Engineer: The target is a SnoaL-like domain-containing protein from Streptosporangiales, and its site mixes greasy side chains with arginines. How does a helical minibinder cover the nonpolar surface while accommodating those charges?

Target sequence: MNDRHVALISAFYDALGRADFAAMERCYHPEVSFGDPIFQEVEGRDRVMRMWRIQLGVRDGLKSEYRDVTADDFTGTAHWTSRYTFHSTGREVVNEIDSLFRFEDDLIVRHHDDFDFRRWSKMALGRPHGLLFGWTPMWRKTIRDRATQQLDEMRPS

Starting binder: MNLFLEYIIDKSDEFDKETLHKFIDSYAFILAVKEYLDISDDDFRKLIDSYASKVKKAYNSGDDFDVDEVFEKFLGSDVFVKILAKYL

Folding the sequences together gives this model.
């Protein structure tokens, strides 16, 4: 147990919960990288903070809780729950996220969030009829018919 | 990091919140399609690169653009239709 690193993770999530971007940034090493199932890998503290401004800016009524913070000299883990309304669909999201941290110079240098993307997409997107055309038999048929027509028009010999 | 996410992050100060929301929504939709149909990483990269190109072109035209309109054009594009047909 490294109490300093536990406090660093806790400070990050406390700051995230109040959208205190300056405080979040101070927890990060300049060379930090962040990844999750949506944002893949974002490198550099400036870019990672831009990503957080985007994510927190599009989440209406965000409430966060975190627990199970543990850390040693080199790595840390936590769990956090993100509750919000997904703006474009109006759907309620409760996302359960496992965080992995690595430290350098007593700052977060790697931050990986993991969650069940299929579960998240069902909650957030729901994908009503117009955006989920690929899920209906009619839309699938439309796509297949158009693809077949395009191949015929290209006519490779 | 793919070219679409890089563009949104690097240009984030140039877009209002509603536009950024539409970018995230459309990207999440493409990700959901990839996961549902088990689309290969290579084909996903082609989809995302094609969408990024359409977004950049629309933004650089100097006219007001609507992400929803660009996304609808992408969903009807030859690249999207041809790739998805491989998995349906």
């Amino acid at each position: 147990m490294n109490d300093r690193h536990v406090a660093l993770i806790s400070a990050f999530y406390d700051a995230l919960g109040r959208a205190d971007f300056a405080a979040m940034e101070r927890c990060y090493h300049p060379e930090v990288s962040f990844g999750d199932p949506i944002f893949q890998e974002v490198e550099g503290r400036d870019r990672v903070m831009r990503m957080w401004r985007i994510q927190l800016g599009v989440r209406d009524g965000l409430k966060s809780e975190y627990r199970d913070v543990t850390a040693d000299d080199f790595t840390g883990t936590a769990h956090w729950t993100s509750r919000y309304t997904f703006h474009s669909t109006g759907r309620e999201v409760v996302n359960e996220i496992d965080s992995l941290f690595r430290f350098e110079d007593d700052l977060i240098v790697r931050h990986h969030d993991d969650f069940d993307f299929r579960r998240w997409s069902k909650m957030a997107l729901g994908r009503p009829h117009g955006l989920l055309f690929g899920w209906t038999p009619m839309w699938r048929k439309t796509i297949r018919d158009r693809a077949t027509q395009q191949l015929d028009e290209m006519r490779p010999s | 990091m793919n070219l679409f996410l890089e563009y949104i992050i690097d240009k984030s100060d140039e877009f209002d919140k509603e536009t950024l929301h539409k970018f995230i929504d459309s990207y999440a939709f493409i990700l959901a399609v990839k996961e549902y149909l088990d689309i290969s990483d290579d084909d996903f990269r082609k989809l995302i690169d094609s969408y990024a190109s359409k977004v950049k072109k629309a933004y650089n035209s100097g006219d007001d653009f609507d992400v929803d309109e660009v996304f609808e054009k992408f969903l009807g594009s030859d690249v999207f239709v041809k790739i998805l047909a491989k998995y349906l």

Analyst: All structures and binding effects here are computed, and none has been tested experimentally. Initially, the binder's first helix offers acids to target Arg47 and Arg50, while its second lies across target Ile38, Phe39, Phe117 and Trp120. Each mutant is compared with the parent sequence, meaning the best design so far.

Engineer: Does L5F+S12E make the association less stable?

Analyst: Yes, it is predicted to be less stable, so the parent stays. In the first helix, Phe5 keeps leucine's contact with target Phe39 and adds Ile38. Glu12 turns serine's hydrogen bond with target Arg50 into a salt bridge. Both look reasonable, so these contacts don't explain the loss.

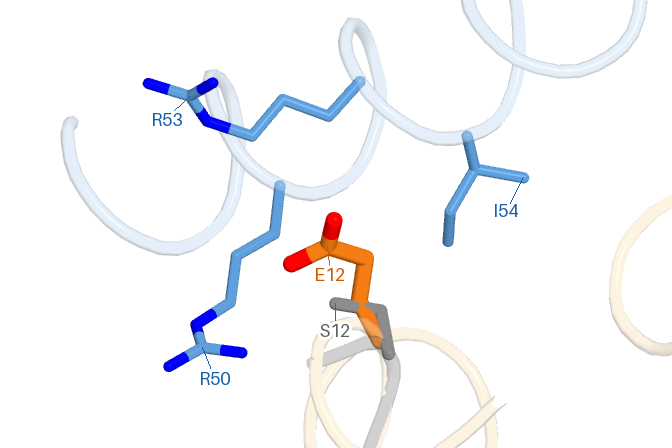
S12E beside target Arg50, Arg53 and Ile54, with the old side chain gray, the new one orange and target residues blue. Each close-up shows one of several predicted models, with close polar atoms joined by dashes; the description keeps to bonds found in a majority of the models.

Engineer: Is Y36R a gain or a loss for binding, in your view?

Analyst: Seemingly neither in the model, and it is not kept. Tyr36, in the binder's second helix, only grazes target Arg118. Arginine brings a like charge near that residue but also rests against target Leu131, so repulsion and packing may cancel.

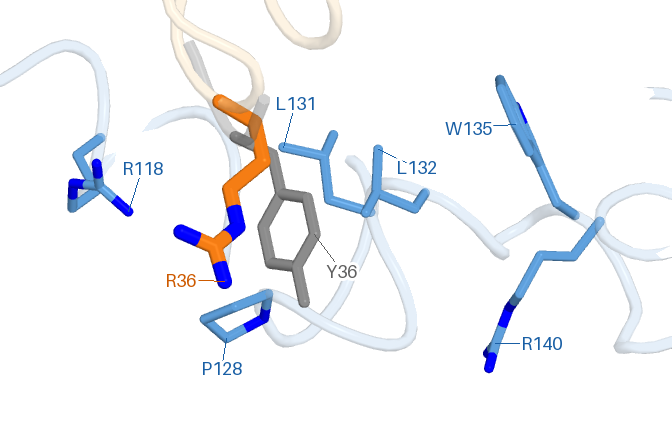
Y36R with target Arg118, Pro128 and Leu131.

Engineer: Quick check on D10S+D13V: gain, loss, or wash?

Analyst: A predicted loss, so both aspartates stay. In the first helix, Asp10 and Asp13 form salt bridges with target Arg47 and Arg50, respectively. Ser10 offers only a backbone hydrogen bond to Arg50, Val13 finds no lasting partner, and binder Ser12 loses its bond to Arg50. Removing the arginines' countercharges is the likely cost.

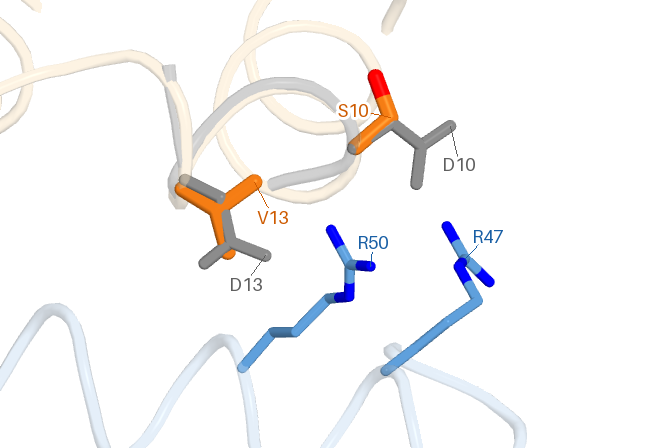
D10S+D13V with target Arg47 and Arg50.

Engineer: Does L5F alone weaken the association?

Analyst: Yes, the modeled association weakens, and Leu5 stays. The ring again touches target Ile38 as well as Phe39. Although new contacts appear elsewhere, binder Tyr27 loses its hydrogen bond to the Ile38 backbone. The extra bulk may disturb neighboring packing, and this edit could account for the earlier loss with S12E.

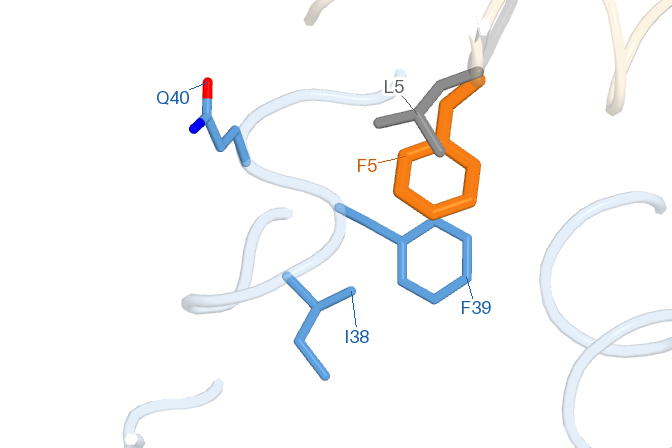
L5F with target Ile38, Phe39 and Gln40.

Engineer: Would you call D13Y+E35K a gain or a loss?

Analyst: Seemingly a large loss in predicted binding, and it is discarded. Asp13 pairs with target Arg50 in the parent, while second-helix Glu35 lies against target Phe117 and makes a backbone hydrogen bond with Arg118. The mutant has no reliable placement, so its contacts can't be read. Losing two acids and adding a lysine plausibly clashes with this arginine-rich site.

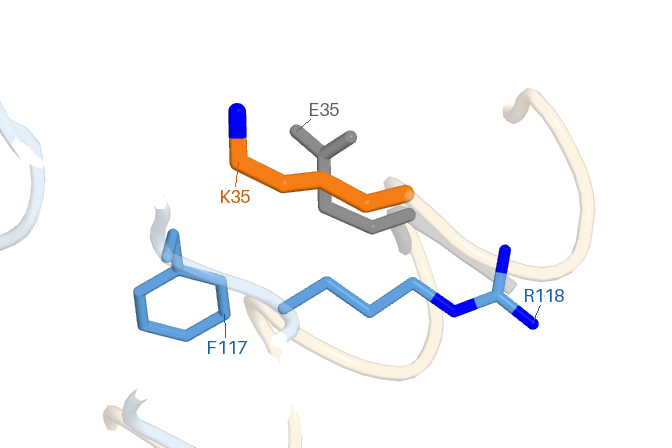
E35K with target Phe117 and Arg118.

Engineer: And S12E+G76K: gain, loss, or wash?

Analyst: A computed gain, and this becomes the parent sequence. Glu12 replaces serine's hydrogen bond with a salt bridge to target Arg50, keeps contact with Ile54 and reaches Arg53. In the fourth helix, Lys76 gives up glycine's backbone bond to target Arg146 and just brushes Gln150. An acid among arginines is the likelier explanation, but neither edit is tested alone.

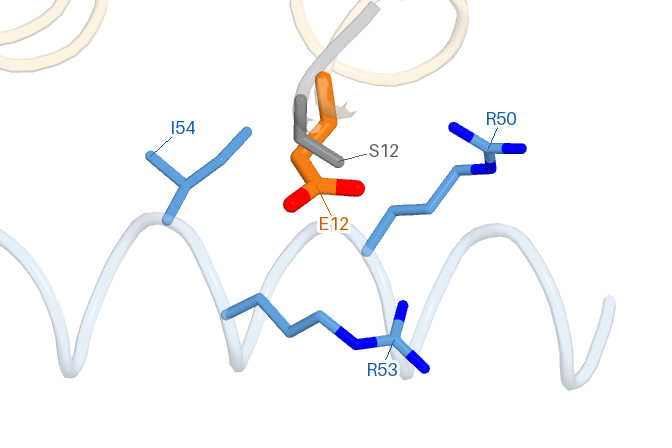
S12E with target Arg50, Arg53 and Ile54.

Engineer: Does N2S+L88W make the complex less stable?

Analyst: Yes, predicted stability falls, and neither edit is kept. Both sit in the binder's terminal loops. Asn2 has a faint contact with target Gln40 that serine lacks. Leu88 skims target Trp139 and Arg140, whereas tryptophan settles against Leu132. Such small contact changes leave the cause unclear.

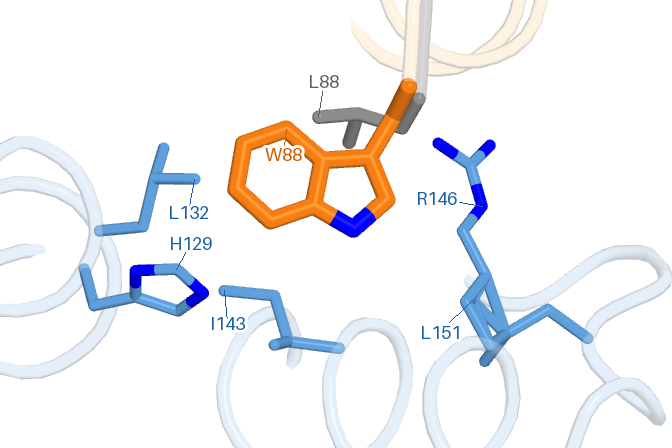
L88W with target Leu132, Ile143 and Arg146, the old binder overlaid on the new pose.

Engineer: Is D25A a gain or a loss?

Analyst: Seemingly a gain in the prediction, and Ala25 joins the parent. Asp25, in the second helix, presses against target Phe86 and hydrogen-bonds to Ser88. Alanine keeps only the Phe86 contact, while binder Tyr36 now rests on target Arg118. Stripping water from a carboxylate beside an aromatic ring probably costs more than that hydrogen bond repays.

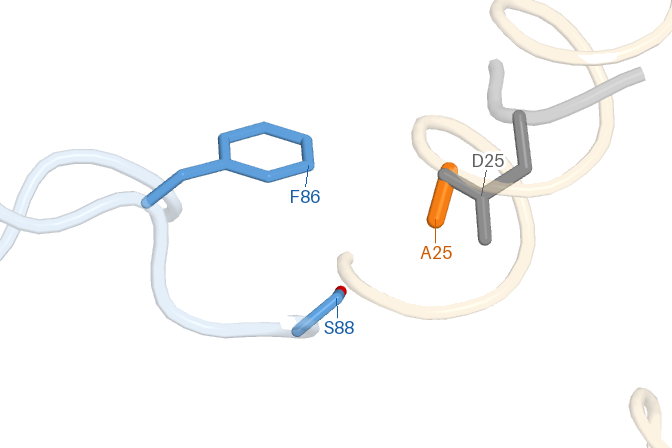
D25A with target Phe86 and Ser88.

Engineer: Quick check on I24F+A28V: gain, loss, or wash?

Analyst: A modeled gain, and both edits enter the parent. They sit a turn apart on the second helix. Ile24 touches target Phe39 and Ile54, and phenylalanine extends that to Ile38, Val58, Phe86 and Trp120. Val28 adds target Ile38 to alanine's contacts with Trp120 and Leu125. Fuller nonpolar packing apparently outweighs the lost salt bridges from binder Glu6 and Glu12 to target Arg47 and Arg50. The credit belongs to the pair.

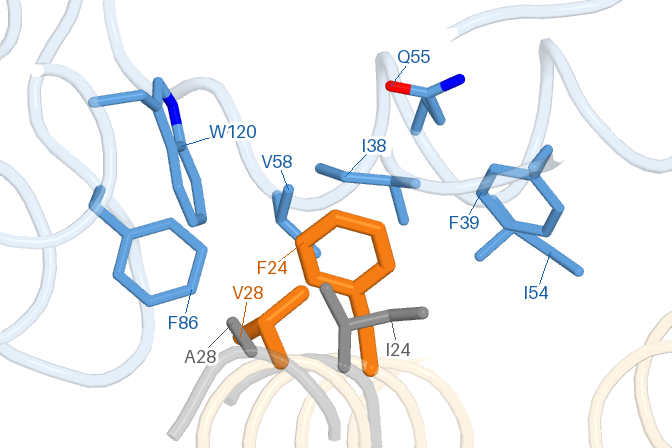
I24F+A28V with target Ile38, Phe39, Ile54, Val58, Phe86 and Trp120.

Engineer: Does K17R+L88A destabilize the association?

Analyst: No, predicted stability is about the same, and the parent stands. Second-helix Lys17 has no persistent partner, and arginine merely grazes target Gly57. Ala88 gives up leucine's contact with target Ile143, suggesting that this terminal contact contributes little.

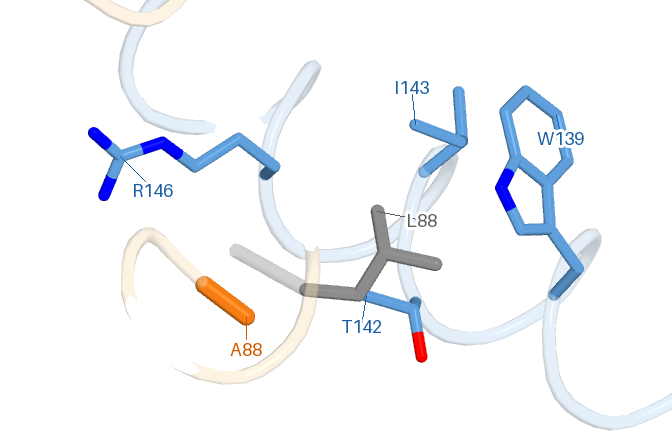
L88A with target Trp139, Ile143 and Arg146.

Engineer: Do you see A32M+Y36N as a gain or a loss?

Analyst: Seemingly a wash by computation, so it is not adopted. In the second helix, Met32 extends alanine's contact with target Phe117 to Ser121, Leu125, Pro128 and Leu131. Tyr36 by now hydrogen-bonds to target Ser121 and the Arg118 backbone and lies against Lys122 and Pro128, but asparagine retains only Pro128. The changes may offset each other, or both may matter little.

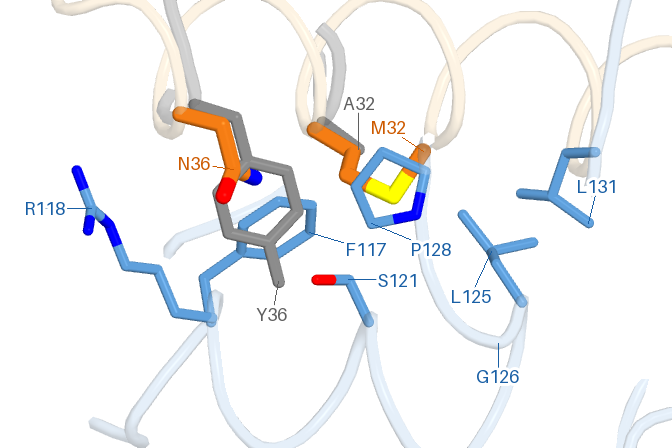
A32M+Y36N with target Phe117, Arg118, Ser121, Leu125, Pro128 and Leu131.

Engineer: And Y36D: gain, loss, or wash?

Analyst: A predicted wash, and Tyr36 stays. Aspartate abandons tyrosine's hydrogen bonds and packing and touches target Leu131 instead, while binder Asp78 gains a hydrogen bond to target Gln150. With basic, neutral and acidic replacements all tolerated, position 36 seems less important than its contacts suggest.

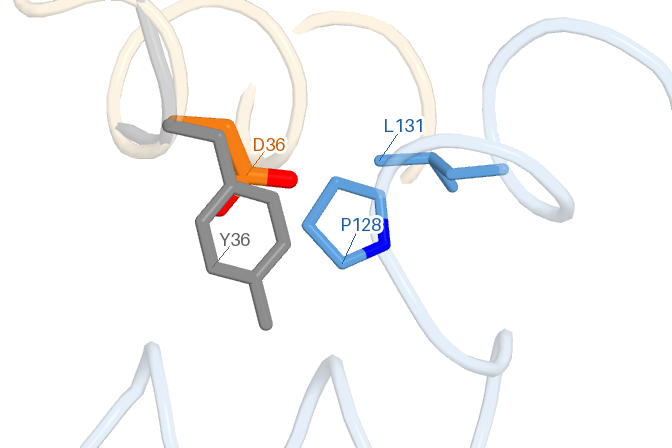
Y36D with target Pro128 and Leu131, the old binder overlaid on the new pose.

Engineer: Does H21S+V81I make the association less stable?

Analyst: No, modeled stability hardly moves, and the parent is unchanged. Second-helix His21 hydrogen-bonds to target Gly57, His87 and Ser88 and leans on Val58. Serine keeps only the backbone bond to Ser88. In the fifth helix, Ile81 reaches target Ile143 and Arg146, where valine has no stable contact. That, and a new bond from binder Glu18 to target His87, may compensate.

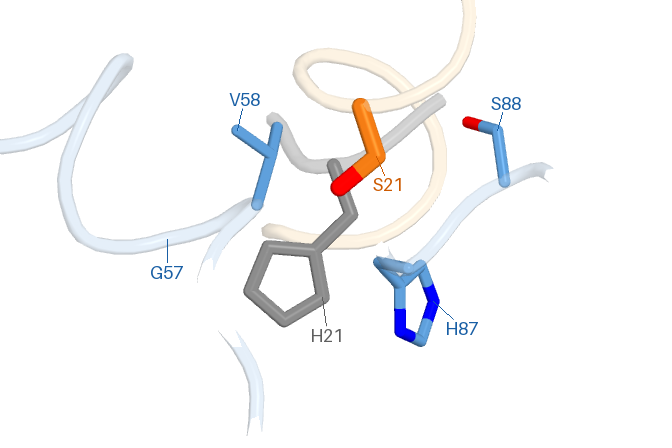
H21S with target Gly57, Val58, His87 and Ser88.

Engineer: Is L20Y+L31M a gain or a loss, in your view?

Analyst: Seemingly a loss for computed binding, so both second-helix leucines remain. Tyr20 sits more firmly against target Ile54 than leucine does. Met31 keeps the contacts with target Ile38 and Phe117, but binder Ala32 loses Phe117. Flexible methionine may fit less snugly, though the contacts don't establish which edit is responsible.

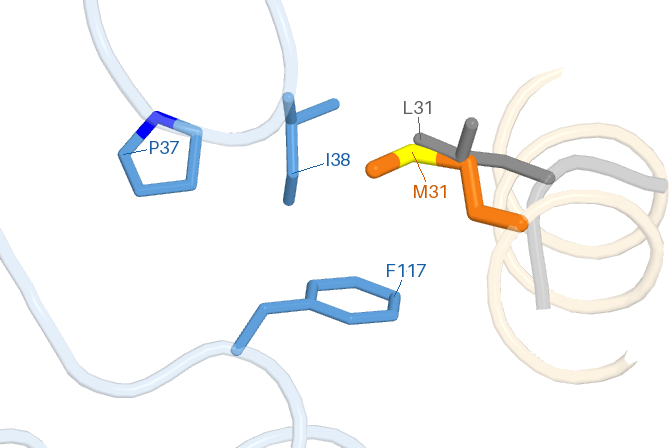
L31M with target Pro37, Ile38 and Phe117.

Engineer: Quick check on H21S+A85K: gain, loss, or wash?

Analyst: A wash in the model, and it is not carried forward. Ser21 again retains only the backbone bond to target Ser88, and fifth-helix position 85 makes no regular target contact as alanine or lysine. Binder Lys17 gains a salt bridge with target Asp60, and binder Glu18 again bonds to target His87. Neighbors may be covering for the missing histidine.

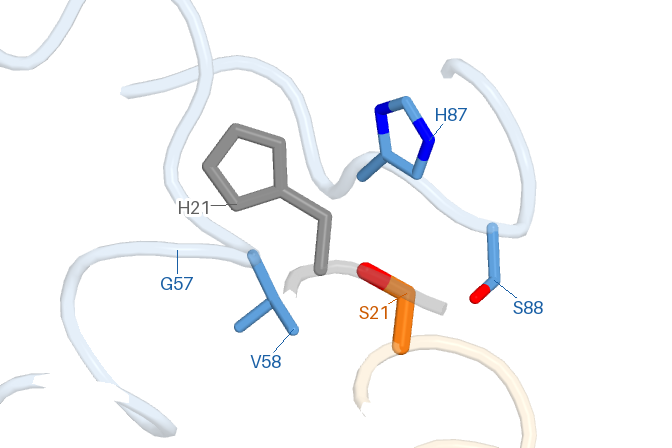
H21S with target Gly57, Val58, His87 and Ser88.

Engineer: Does V81I+L88A weaken the association?

Analyst: No, it is predicted to be about as stable, so the parent holds. Ile81 adds a contact with target Arg146, while shortening Leu88 to alanine leaves only a faint touch on target Ile143. Modest changes near the binder's C-terminus appear to count for little.

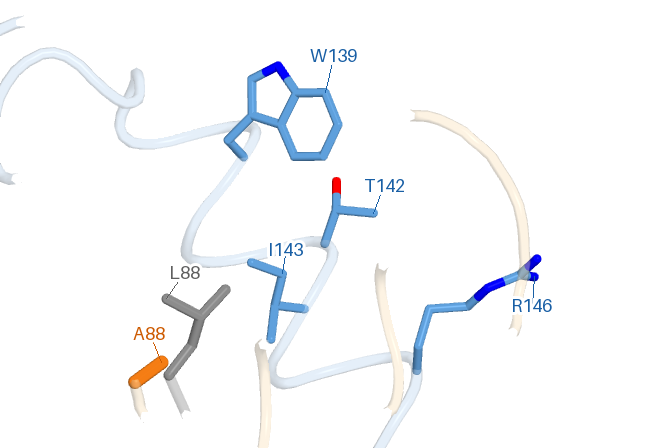
L88A with target Trp139, Ile143 and Arg146.

Engineer: Would you call E18S+A32G a gain or a loss?

Analyst: Seemingly neither, as predicted binding is similar, and the parent stays. Second-helix position 18 has no consistent target partner as glutamate or serine. Gly32 loses most of alanine's contact with target Phe117, and binder Tyr36 loses its bond to target Ser121. Neither interaction seems essential.

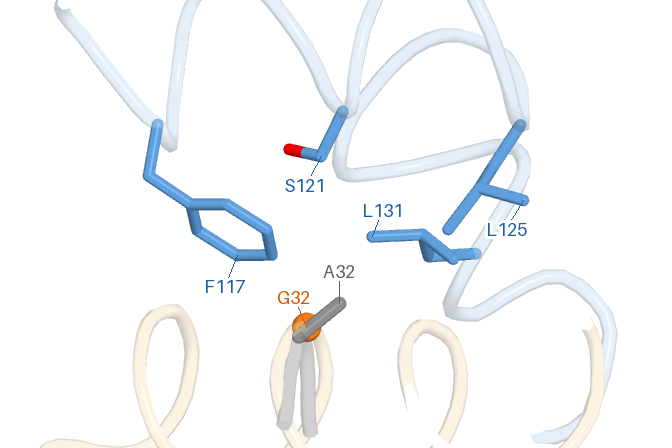
E18S+A32G with target Phe117, Ser121, Leu125 and Leu131.

Engineer: Which design comes out best overall?

Analyst: The one carrying S12E+D25A+I24F+A28V+G76K. It is predicted to bind far better than the start, with a confidently modeled interface.

Final binder: MNLFLEYIIDKEDEFDKETLHKFFASYVFILAVKEYLDISDDDFRKLIDSYASKVKKAYNSGDDFDVDEVFEKFLKSDVFVKILAKYL

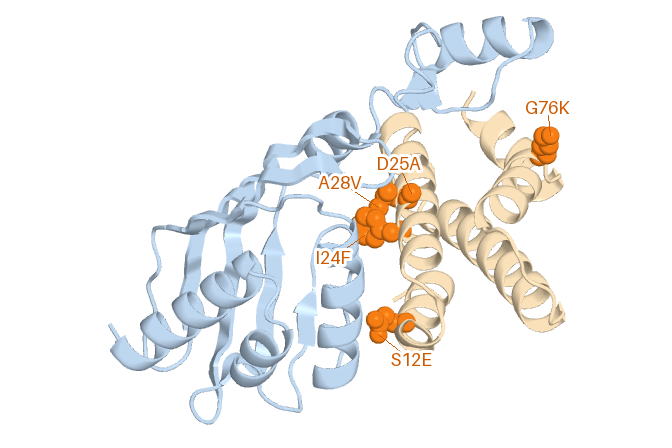
The final complex, with the target pale blue, the binder pale orange and side chains that differ from the start as orange spheres.

Engineer: So what does this target want from a binder?

Analyst: The predictions favor a nonpolar second helix beside an acidic first helix. Binder position 24 suits an aromatic ring among target Ile38, Phe39, Ile54, Val58, Phe86 and Trp120, together with valine at 28 against Trp120 and Leu125. Position 25 prefers small, uncharged alanine to aspartate beside target Phe86. Binder Asp10 and Asp13 pair with target Arg47 and Arg50, and Glu12 ends up paired with Arg53. Leucine is the supported choice at binder position 5 and, less certainly, at 20 and 31.

Binder positions 21, 32 and 36 tolerate varied side chains, so a well-connected residue is not necessarily an important one. The predictions argue against phenylalanine at 5 and, on evidence from paired edits only, against tryptophan at 88, lysine at 35 near target Arg118, and removing the acids that face target Arg47 and Arg50.